Biochemist: Which surface does this nanobody cover on its target, the lactose phosphotransferase system repressor from Bacillota?

The target is: MIPYERQKKIIRILADKDLVKIDELQTQLPNISISTLRRDLKSLEANGKIEYLVGGAIKASMTTSELPMSQKTMLHDEQKKLIAVRAANEVTDYESIYIDSGSTSALLINCLLDRDITIYTTNTAVLNIAGDINATIIVLGGRYNSRISSLSGTLTENNLSGLYFDRAFLGVNGIDDERGVTTPDIAEATKKRLIKSNAKQTYLLCDSSKFHKISAVRAFDLNDVVLISDKNDTAISKLVPILLPDIKRRDS

The starting nanobody is: QVQLVETGGGLVQAGGSLRLSCVASGGTSSIGSMGWFRQAPGKERDFVAGIFWRNGYIYYQDSVKGRFTISRDNAKNTVYLQMNSLKPEDTAVYYCKASIRPSSPYGYGYDVWGRGTLVTVSS

Computed backbone of the complex, before any changes:
Amino acid sequence: MIPYERQKKIIRILADKDLVKIDELQTQLPNISISTLRRDLKSLEANGKIEYLVGGAIKASMTTSELPMSQKTMLHDEQKKLIAVRAANEVTDYESIYIDSGSTSALLINCLLDRDITIYTTNTAVLNIAGDINATIIVLGGRYNSRISSLSGTLTENNLSGLYFDRAFLGVNGIDDERGVTTPDIAEATKKRLIKSNAKQTYLLCDSSKFHKISAVRAFDLNDVVLISDKNDTAISKLVPILLPDIKRRDS
Amino acid sequence: QVQLVETGGGLVQAGGSLRLSCVASGGTSSIGSMGWFRQAPGKERDFVAGIFWRNGYIYYQDSVKGRFTISRDNAKNTVYLQMNSLKPEDTAVYYCKASIRPSSPYGYGYDVWGRGTLVTVSS
């Protein structure tokens, strides 16, 4: 079981219960050593997915109090899949496109592997793709950030200066009607800004948990972009188009 | 500076049609996109339809898909909104918007808004 699948199973277990101790969590994951489990939990805490409590209890981080954690976790995973599918529908064969780092972006890449397109990306999750694919994937090198599986920095920026895209799909850490698109890292902000400048059409892959969040660095304003999200938002929709998934297609 | 002038609003019966026009003037070479937003009485402004200038891609609010058609005339720097099968809930002030792209990656874009044109759909 790869770390992603193992950590997702941990989140599902936590979503079914209010609090879980490490011993109980381990009984539901019997082929995982305690040291591996602690490492996974430390990674999940660092990513804001869980909270450690006094006494060694663990809970999933909540975004709202009226939904059970299992429903919120499943909704966010399912909504990311729906966003990725909706974004894939925007792509035309024989295009050159950029796809950003992030989990929704990784799902989008996986939706497009059989297409006759060129995908430029800084998302290192693509390095795990195996088997026959039709799309051409070009990974733009740079400084590797293992926390977010991303490449950025001066080498990436130099390569970007000569590349132009029919469409770009950018991840979002925070989006706000006054402050635009924000991210915690200046190298990621610079990368997003350069890509937007070189793209004919820019899309933001933005699940609703990012609405009205502000990070340290502004990448760009809500200007000349289309948002792809699981949910409408009145403050944002008065400024830019929001494309929503087709809920009828979530089972196909 | 880019300026936007809307025309074509008015009173129409439910089921009827109107065509709105928005003419852009001034430094129009920097336009990245143009579109229509509307504000119904007592509500916030909301997106209706848009067109991205460089690739011609068109977007609609779900509630107007199939009834409204956005189009452009690049030679006249004009965007049209053909509104068919109008409903009383389409009553609003319709605003044209142009998004102006920055001249460099380190600059900021900005939006320009028209003054609006009133559309009233009577039942």

Structural biologist: A patch of strands, loops and helices near the C-terminus. CDR2 lies on the target's Q201 and V226, CDR3 meets its N223 and D224, and the framework covers its S237 to L239. Numbering is sequential along each chain, not by an antibody scheme. Nothing here is measured in a lab: the structures are computed, and each effect is judged from the predicted interface.

Biochemist: In the binder, F52 rests on target Q201, D224, V225 and V226, while N55 grazes target D166, K200 and Q201. Would F52W with N55Q help or hurt the interaction?

Structural biologist: Help, the prediction says, so this becomes the running best. W52 keeps the same partners, and Q55 settles against target K200 and Q201. Glutamine's extra reach may matter, though the two substitutions arrive together.

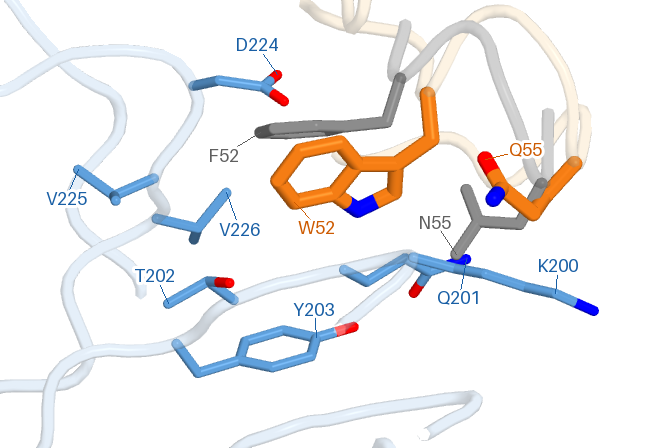
F52W and N55Q near target K200, Q201 and V226, with old side chains gray, new ones orange and target residues blue. Only one of the repeated predictions is pictured each time, with dashes for its possible hydrogen bonds; only those that persist from model to model count as bonds in the text.

Biochemist: I need a binder at least as good as the running best. Does Q55E with S99N clear that bar? Q55 lies against target K200 and Q201, and S99 against target D224.

Structural biologist: No, it is predicted to fall far short, with no reliable binding pose. An acid might be unwelcome near the target's D166, or asparagine too bulky at 99.

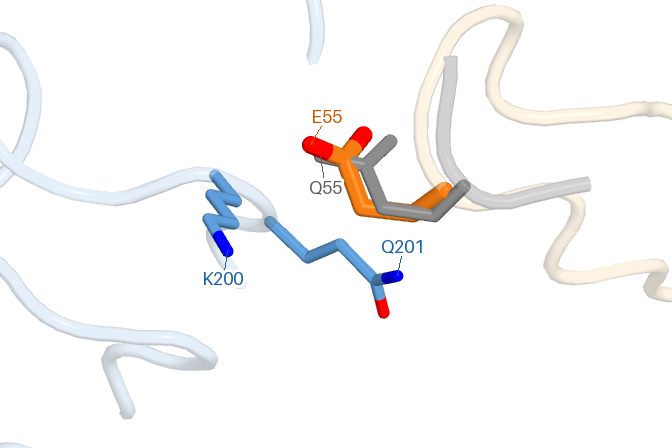
Q55E near target K200 and Q201, laid onto the earlier design's pose.

Biochemist: In CDR1, G32 brushes target D224 and S33 hydrogen bonds to it. With G32N and S33D, is binding tightened or loosened?

Structural biologist: Greatly loosened, by the look of the model, which cannot place the binder with confidence. D33 would swap a hydrogen bond donor for a negative charge facing target D224, so repulsion is plausible.

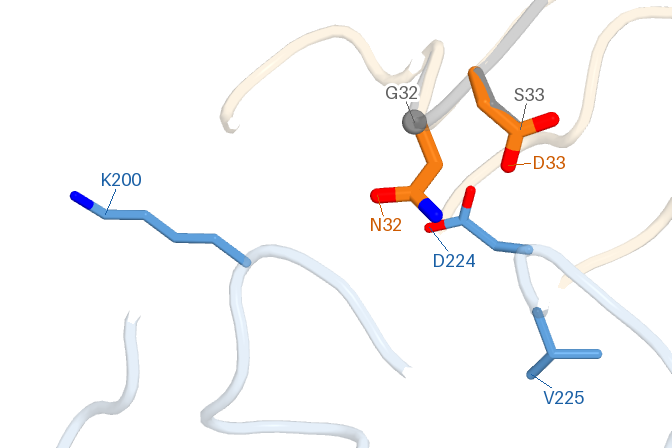
S33D and G32N near target K200, D224 and V225, laid onto the earlier design's pose.

Biochemist: Y57 now leans on target Q201, while R101 forms a salt bridge with target D224 and bonds to the backbone of target A199. Would Y57I with R101E help or hurt?

Structural biologist: Hurt badly, in the prediction, and no dependable pose emerges. Reversing the charge at 101 probably turns attraction into repulsion, although I57 may share the blame.

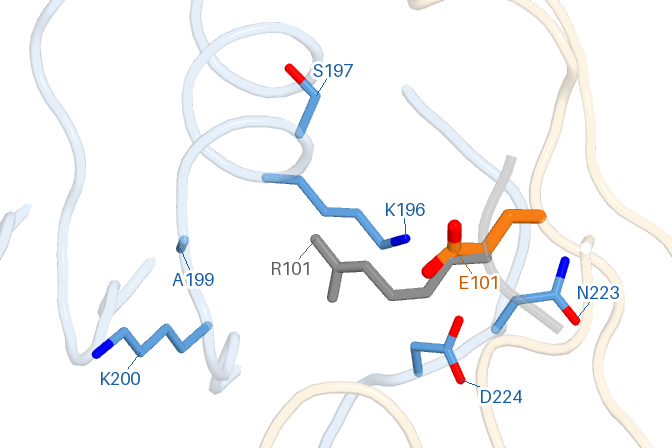
R101E near target S197, A199 and D224.

Biochemist: Does Y57R with Y110G at least match the running best? Y57 touches target Q201, and Y110's backbone hydrogen bonds to target N223.

Structural biologist: No, it is expected to be much weaker, and its placement is uncertain. R57 would bring positive charge near the target's R167, while glycine could let CDR3 flex away from that backbone bond.

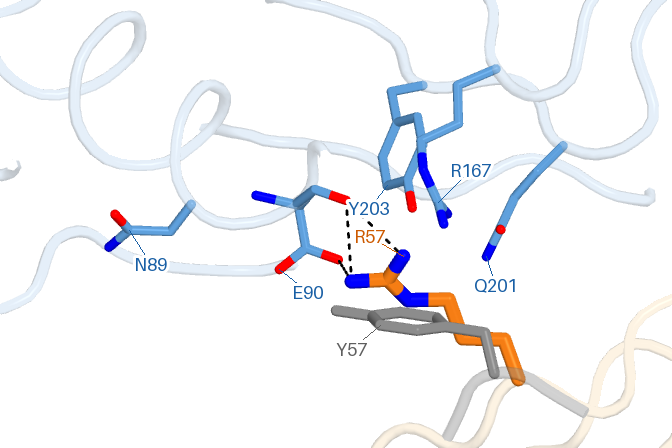
Y57R near target E90, R167 and Q201.

Biochemist: W52 covers target Q201 and D224 to V226, with Y57 also on Q201. Do W52F and Y57Q tighten or loosen binding?

Structural biologist: They tighten predicted binding greatly, giving a new running best that differs from the start by N55Q and Y57Q. The restored F52 also reaches target P241, Q57 hydrogen bonds to target R167, and the binder's Y59 gains a bond to target E90. A neutral amide seems well suited between those opposite charges, though the smaller ring at 52 may contribute too.

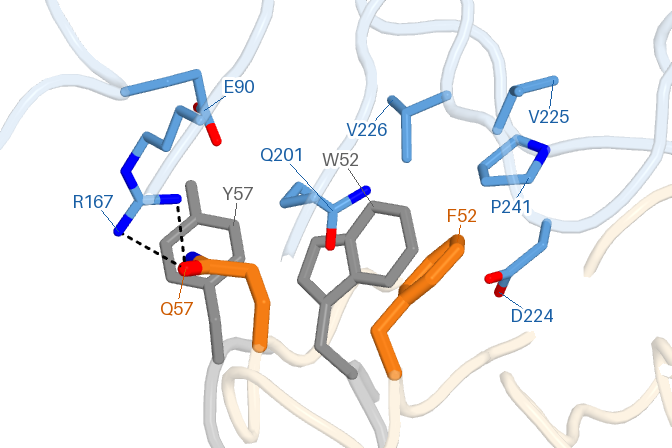
W52F and Y57Q near target E90, R167, Q201, V226 and P241.

Biochemist: S99 sits against target D224, and P102 only skims target N223. Would S99G with P102Y help or hurt?

Structural biologist: Hurt considerably, as modelled. G99 leaves D224 and just grazes N223 on the target, and Y102 finds no lasting partner. Losing both serine's side chain and proline's rigidity may unsettle CDR3.

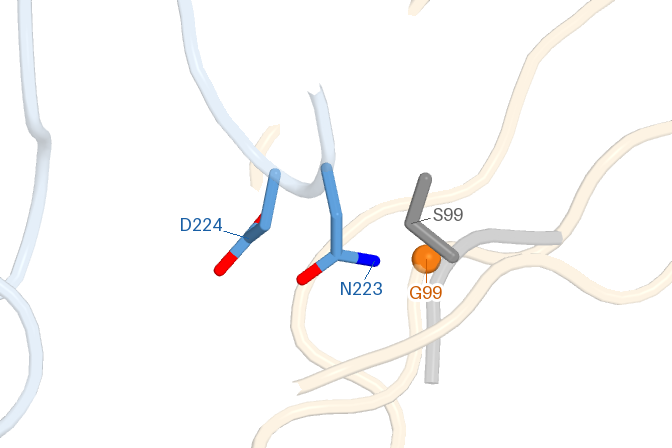
S99G near target N223 and D224.

Biochemist: F52 spans target Q201, D224 to V226 and P241, and Q57 bonds to target R167. Is F52I with Q57N at least as good as the running best?

Structural biologist: No, its predicted binding is weaker. N57 still bonds to target R167, but I52 keeps only target Q201, and the binder's Y59 slips off target V226. Isoleucine probably cannot cover the area that a flat ring does.

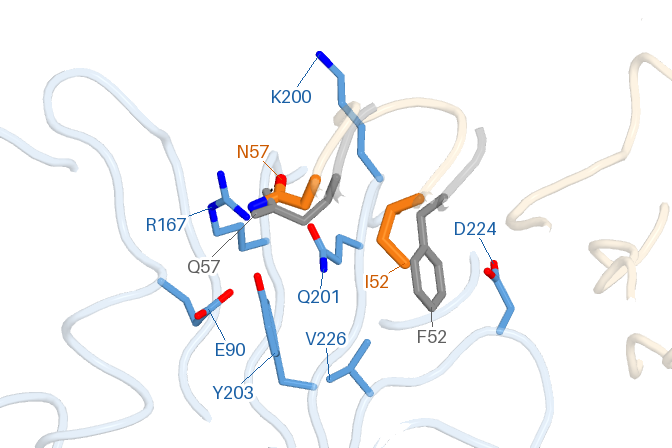
F52I and Q57N near target R167, Q201, D224 and V226.

Biochemist: S99 touches target D224, while G107 has no regular partner. With S99N and G107S, is binding tighter or looser?

Structural biologist: Much looser, going by the prediction. N99 adds a hydrogen bond to target N223, but the binder's I100 loses its backbone bond to that residue, and S107 stays out of contact. Asparagine may displace its neighbor, or the loop may need glycine's flexibility at 107.

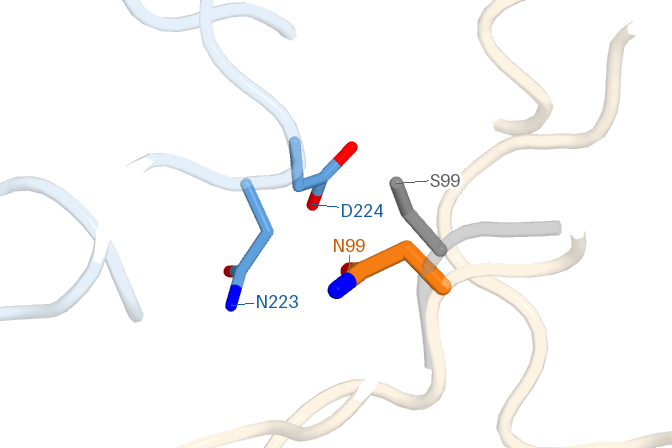
S99N near target N223 and D224.

Biochemist: G32 lightly touches target D224, and Y108 lies on target R218 and F220. Would G32Y with Y108R help or hurt?

Structural biologist: Hurt severely, by the model's account, with no trustworthy pose. R108 would put positive charge beside the target's R193 and R218, and tyrosine may crowd a place that glycine fits.

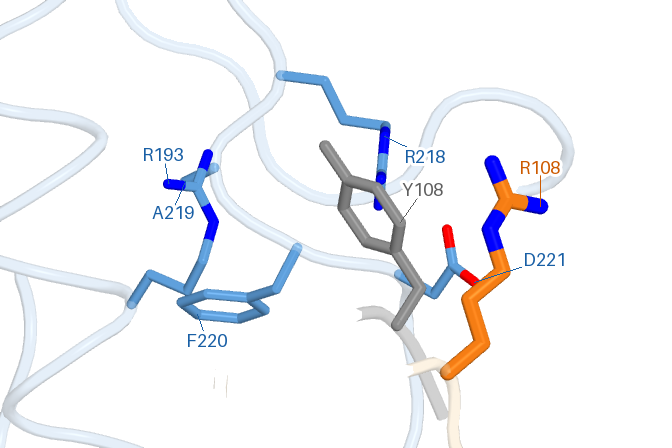
Y108R near target R193, R218 and F220.

Biochemist: I100's backbone and D111 both hydrogen bond to target N223. Does I100L with D111V meet the standard of the running best?

Structural biologist: No, the prediction puts it below. Both bonds go: L100 hardly reaches that asparagine and V111 merely rests against it. A new bond from the binder's S99 apparently fails to compensate, suggesting that target N223 prefers several polar partners.

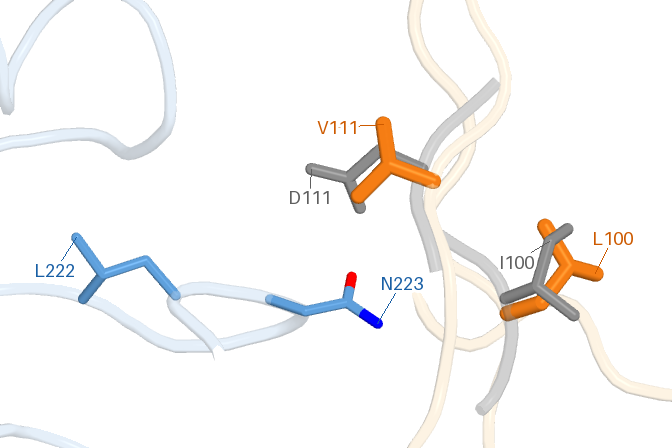
D111V and I100L near target L222 and N223.

Biochemist: With S99 on target D224 and Y108 on target R218 and F220, do S99N and Y108V tighten or loosen binding?

Structural biologist: They loosen it sharply in the model, which settles on no convincing pose. Valine probably lacks the reach and flat face for that arginine and phenylalanine. But S99N has appeared only in poor variants, so I cannot single out V108.

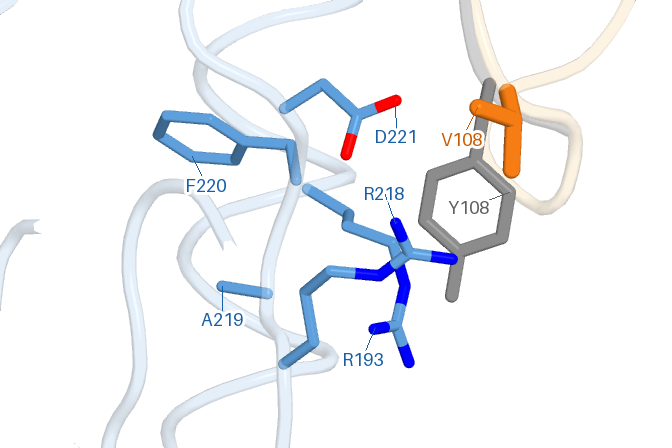
Y108V near target R193, R218 and F220.

Biochemist: Y59 hydrogen bonds to target E90 and Y203 and lies on target V226 and L243. D111 bonds to target N223. Would Y59M with D111R help or hurt?

Structural biologist: Hurt a great deal, as predicted. M59 keeps the hydrophobic contacts but has no hydroxyl, and the binder's Q57 takes over its hydrogen bonds. R111 shifts to target L222 and L239, while the binder's R101 loses its salt bridge to target D224. That rearrangement may be the main cost.

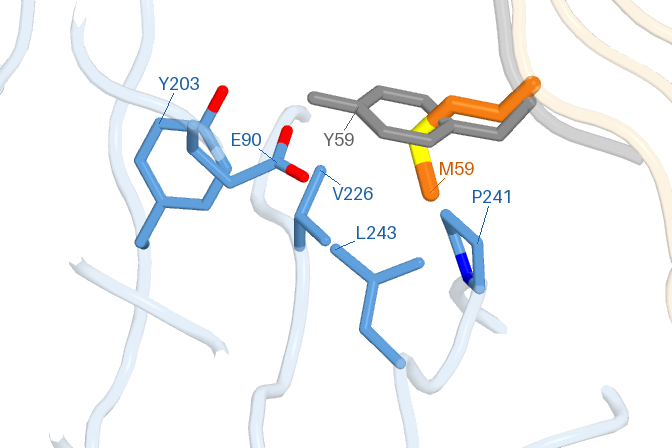
Y59M near target E90, Y203, V226 and L243.

Biochemist: S33 hydrogen bonds to target D224, and K97 to the backbone of target L239. Does S33E with K97S hold its own against the running best?

Structural biologist: No, it is predicted to be far weaker, and it docks differently. E33 forms a salt bridge with target K81, and S97 has no stable contact. As with S33D, an acid facing target D224 may make the original pose unfavorable, and serine is probably too short to replace lysine.

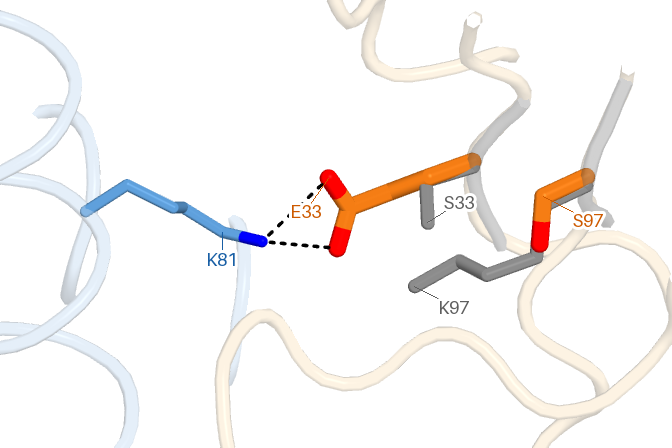
S33E and K97S with target K81, the earlier binder laid onto the variant's pose.

Biochemist: F52 covers the patch around target V226, and S99 touches target D224. With F52L and S99G, is binding tightened or loosened?

Structural biologist: Strongly loosened, it appears from the model, and the pose is unresolved. That fits a preference for a ring at 52, though S99G was also in an earlier poor variant.

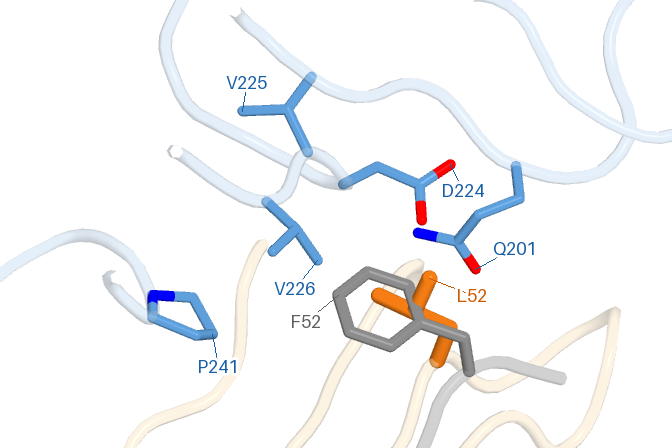
F52L near target Q201, D224, V226 and P241.

Biochemist: Neither W53 nor Y106 makes consistent contact with the target. Would W53F with Y106G help or hurt?

Structural biologist: Help, according to the prediction, and both are carried forward. F53 remains out of contact, but G106's backbone hydrogen bonds to target R193 and S197, and the binder's Y108 gains contact with that arginine. Glycine may let the loop approach the helix more closely, though an indirect effect of F53 remains possible.

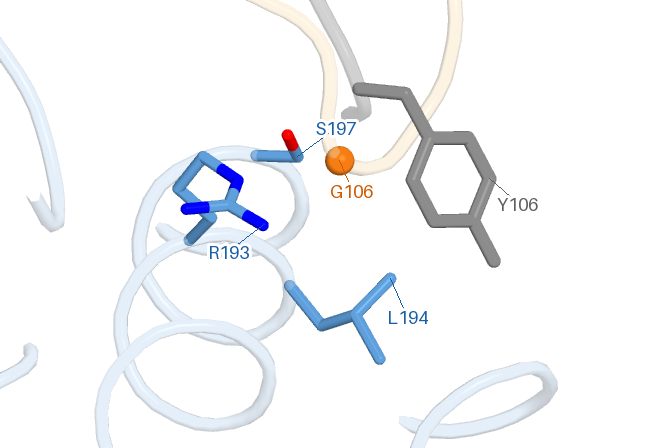
Y106G near target R193, L194 and S197.

Biochemist: Which design comes out best overall?

Structural biologist: That one, carrying W53F, N55Q, Y57Q and Y106G. Its interface is confidently modelled, and its predicted binding is far better than the start's.

Its sequence is: QVQLVETGGGLVQAGGSLRLSCVASGGTSSIGSMGWFRQAPGKERDFVAGIFFRQGQIYYQDSVKGRFTISRDNAKNTVYLQMNSLKPEDTAVYYCKASIRPSSPGGYGYDVWGRGTLVTVSS

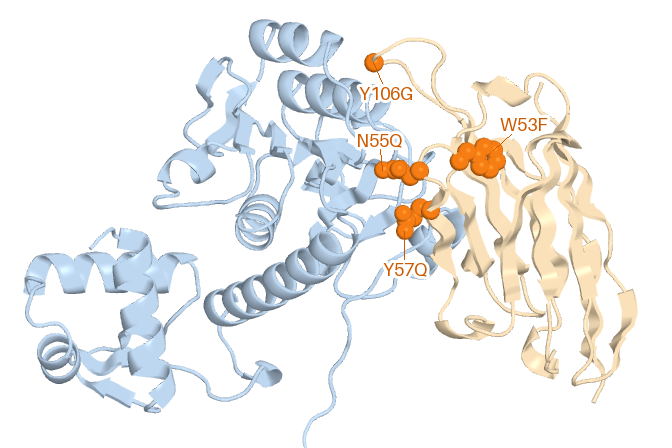
The whole final complex, with the target pale blue, the binder pale orange and side chains that differ from the start as orange spheres.

Biochemist: So what does this target want from a binder?

Structural biologist: The predictions favor hydrogen bond donors and positive charge around target D224, supplied by the binder's S33, S99 and R101. Target N223 takes bonds from the binder's D111 and its backbone at 100 and 110. Binder aromatics suit three places: F52 over target V226, Y59 with its hydroxyl at target E90 and Y203, and Y108 against target R193, R218 and F220.

They also favor glutamines at binder positions 55 and 57, by target K200 and R167, and glycine at 106 against the target's helix. The binder's K97 and framework residues F37 and E44 to F47 hold the stretch from target S237 to P241.

In the binder, the predictions argue against acids at 33 or 101, arginine at 57, 108 or 111, aliphatic replacements for those three rings, and glycine or asparagine at 99. Every substitution came paired with another, so each individual preference remains an inference.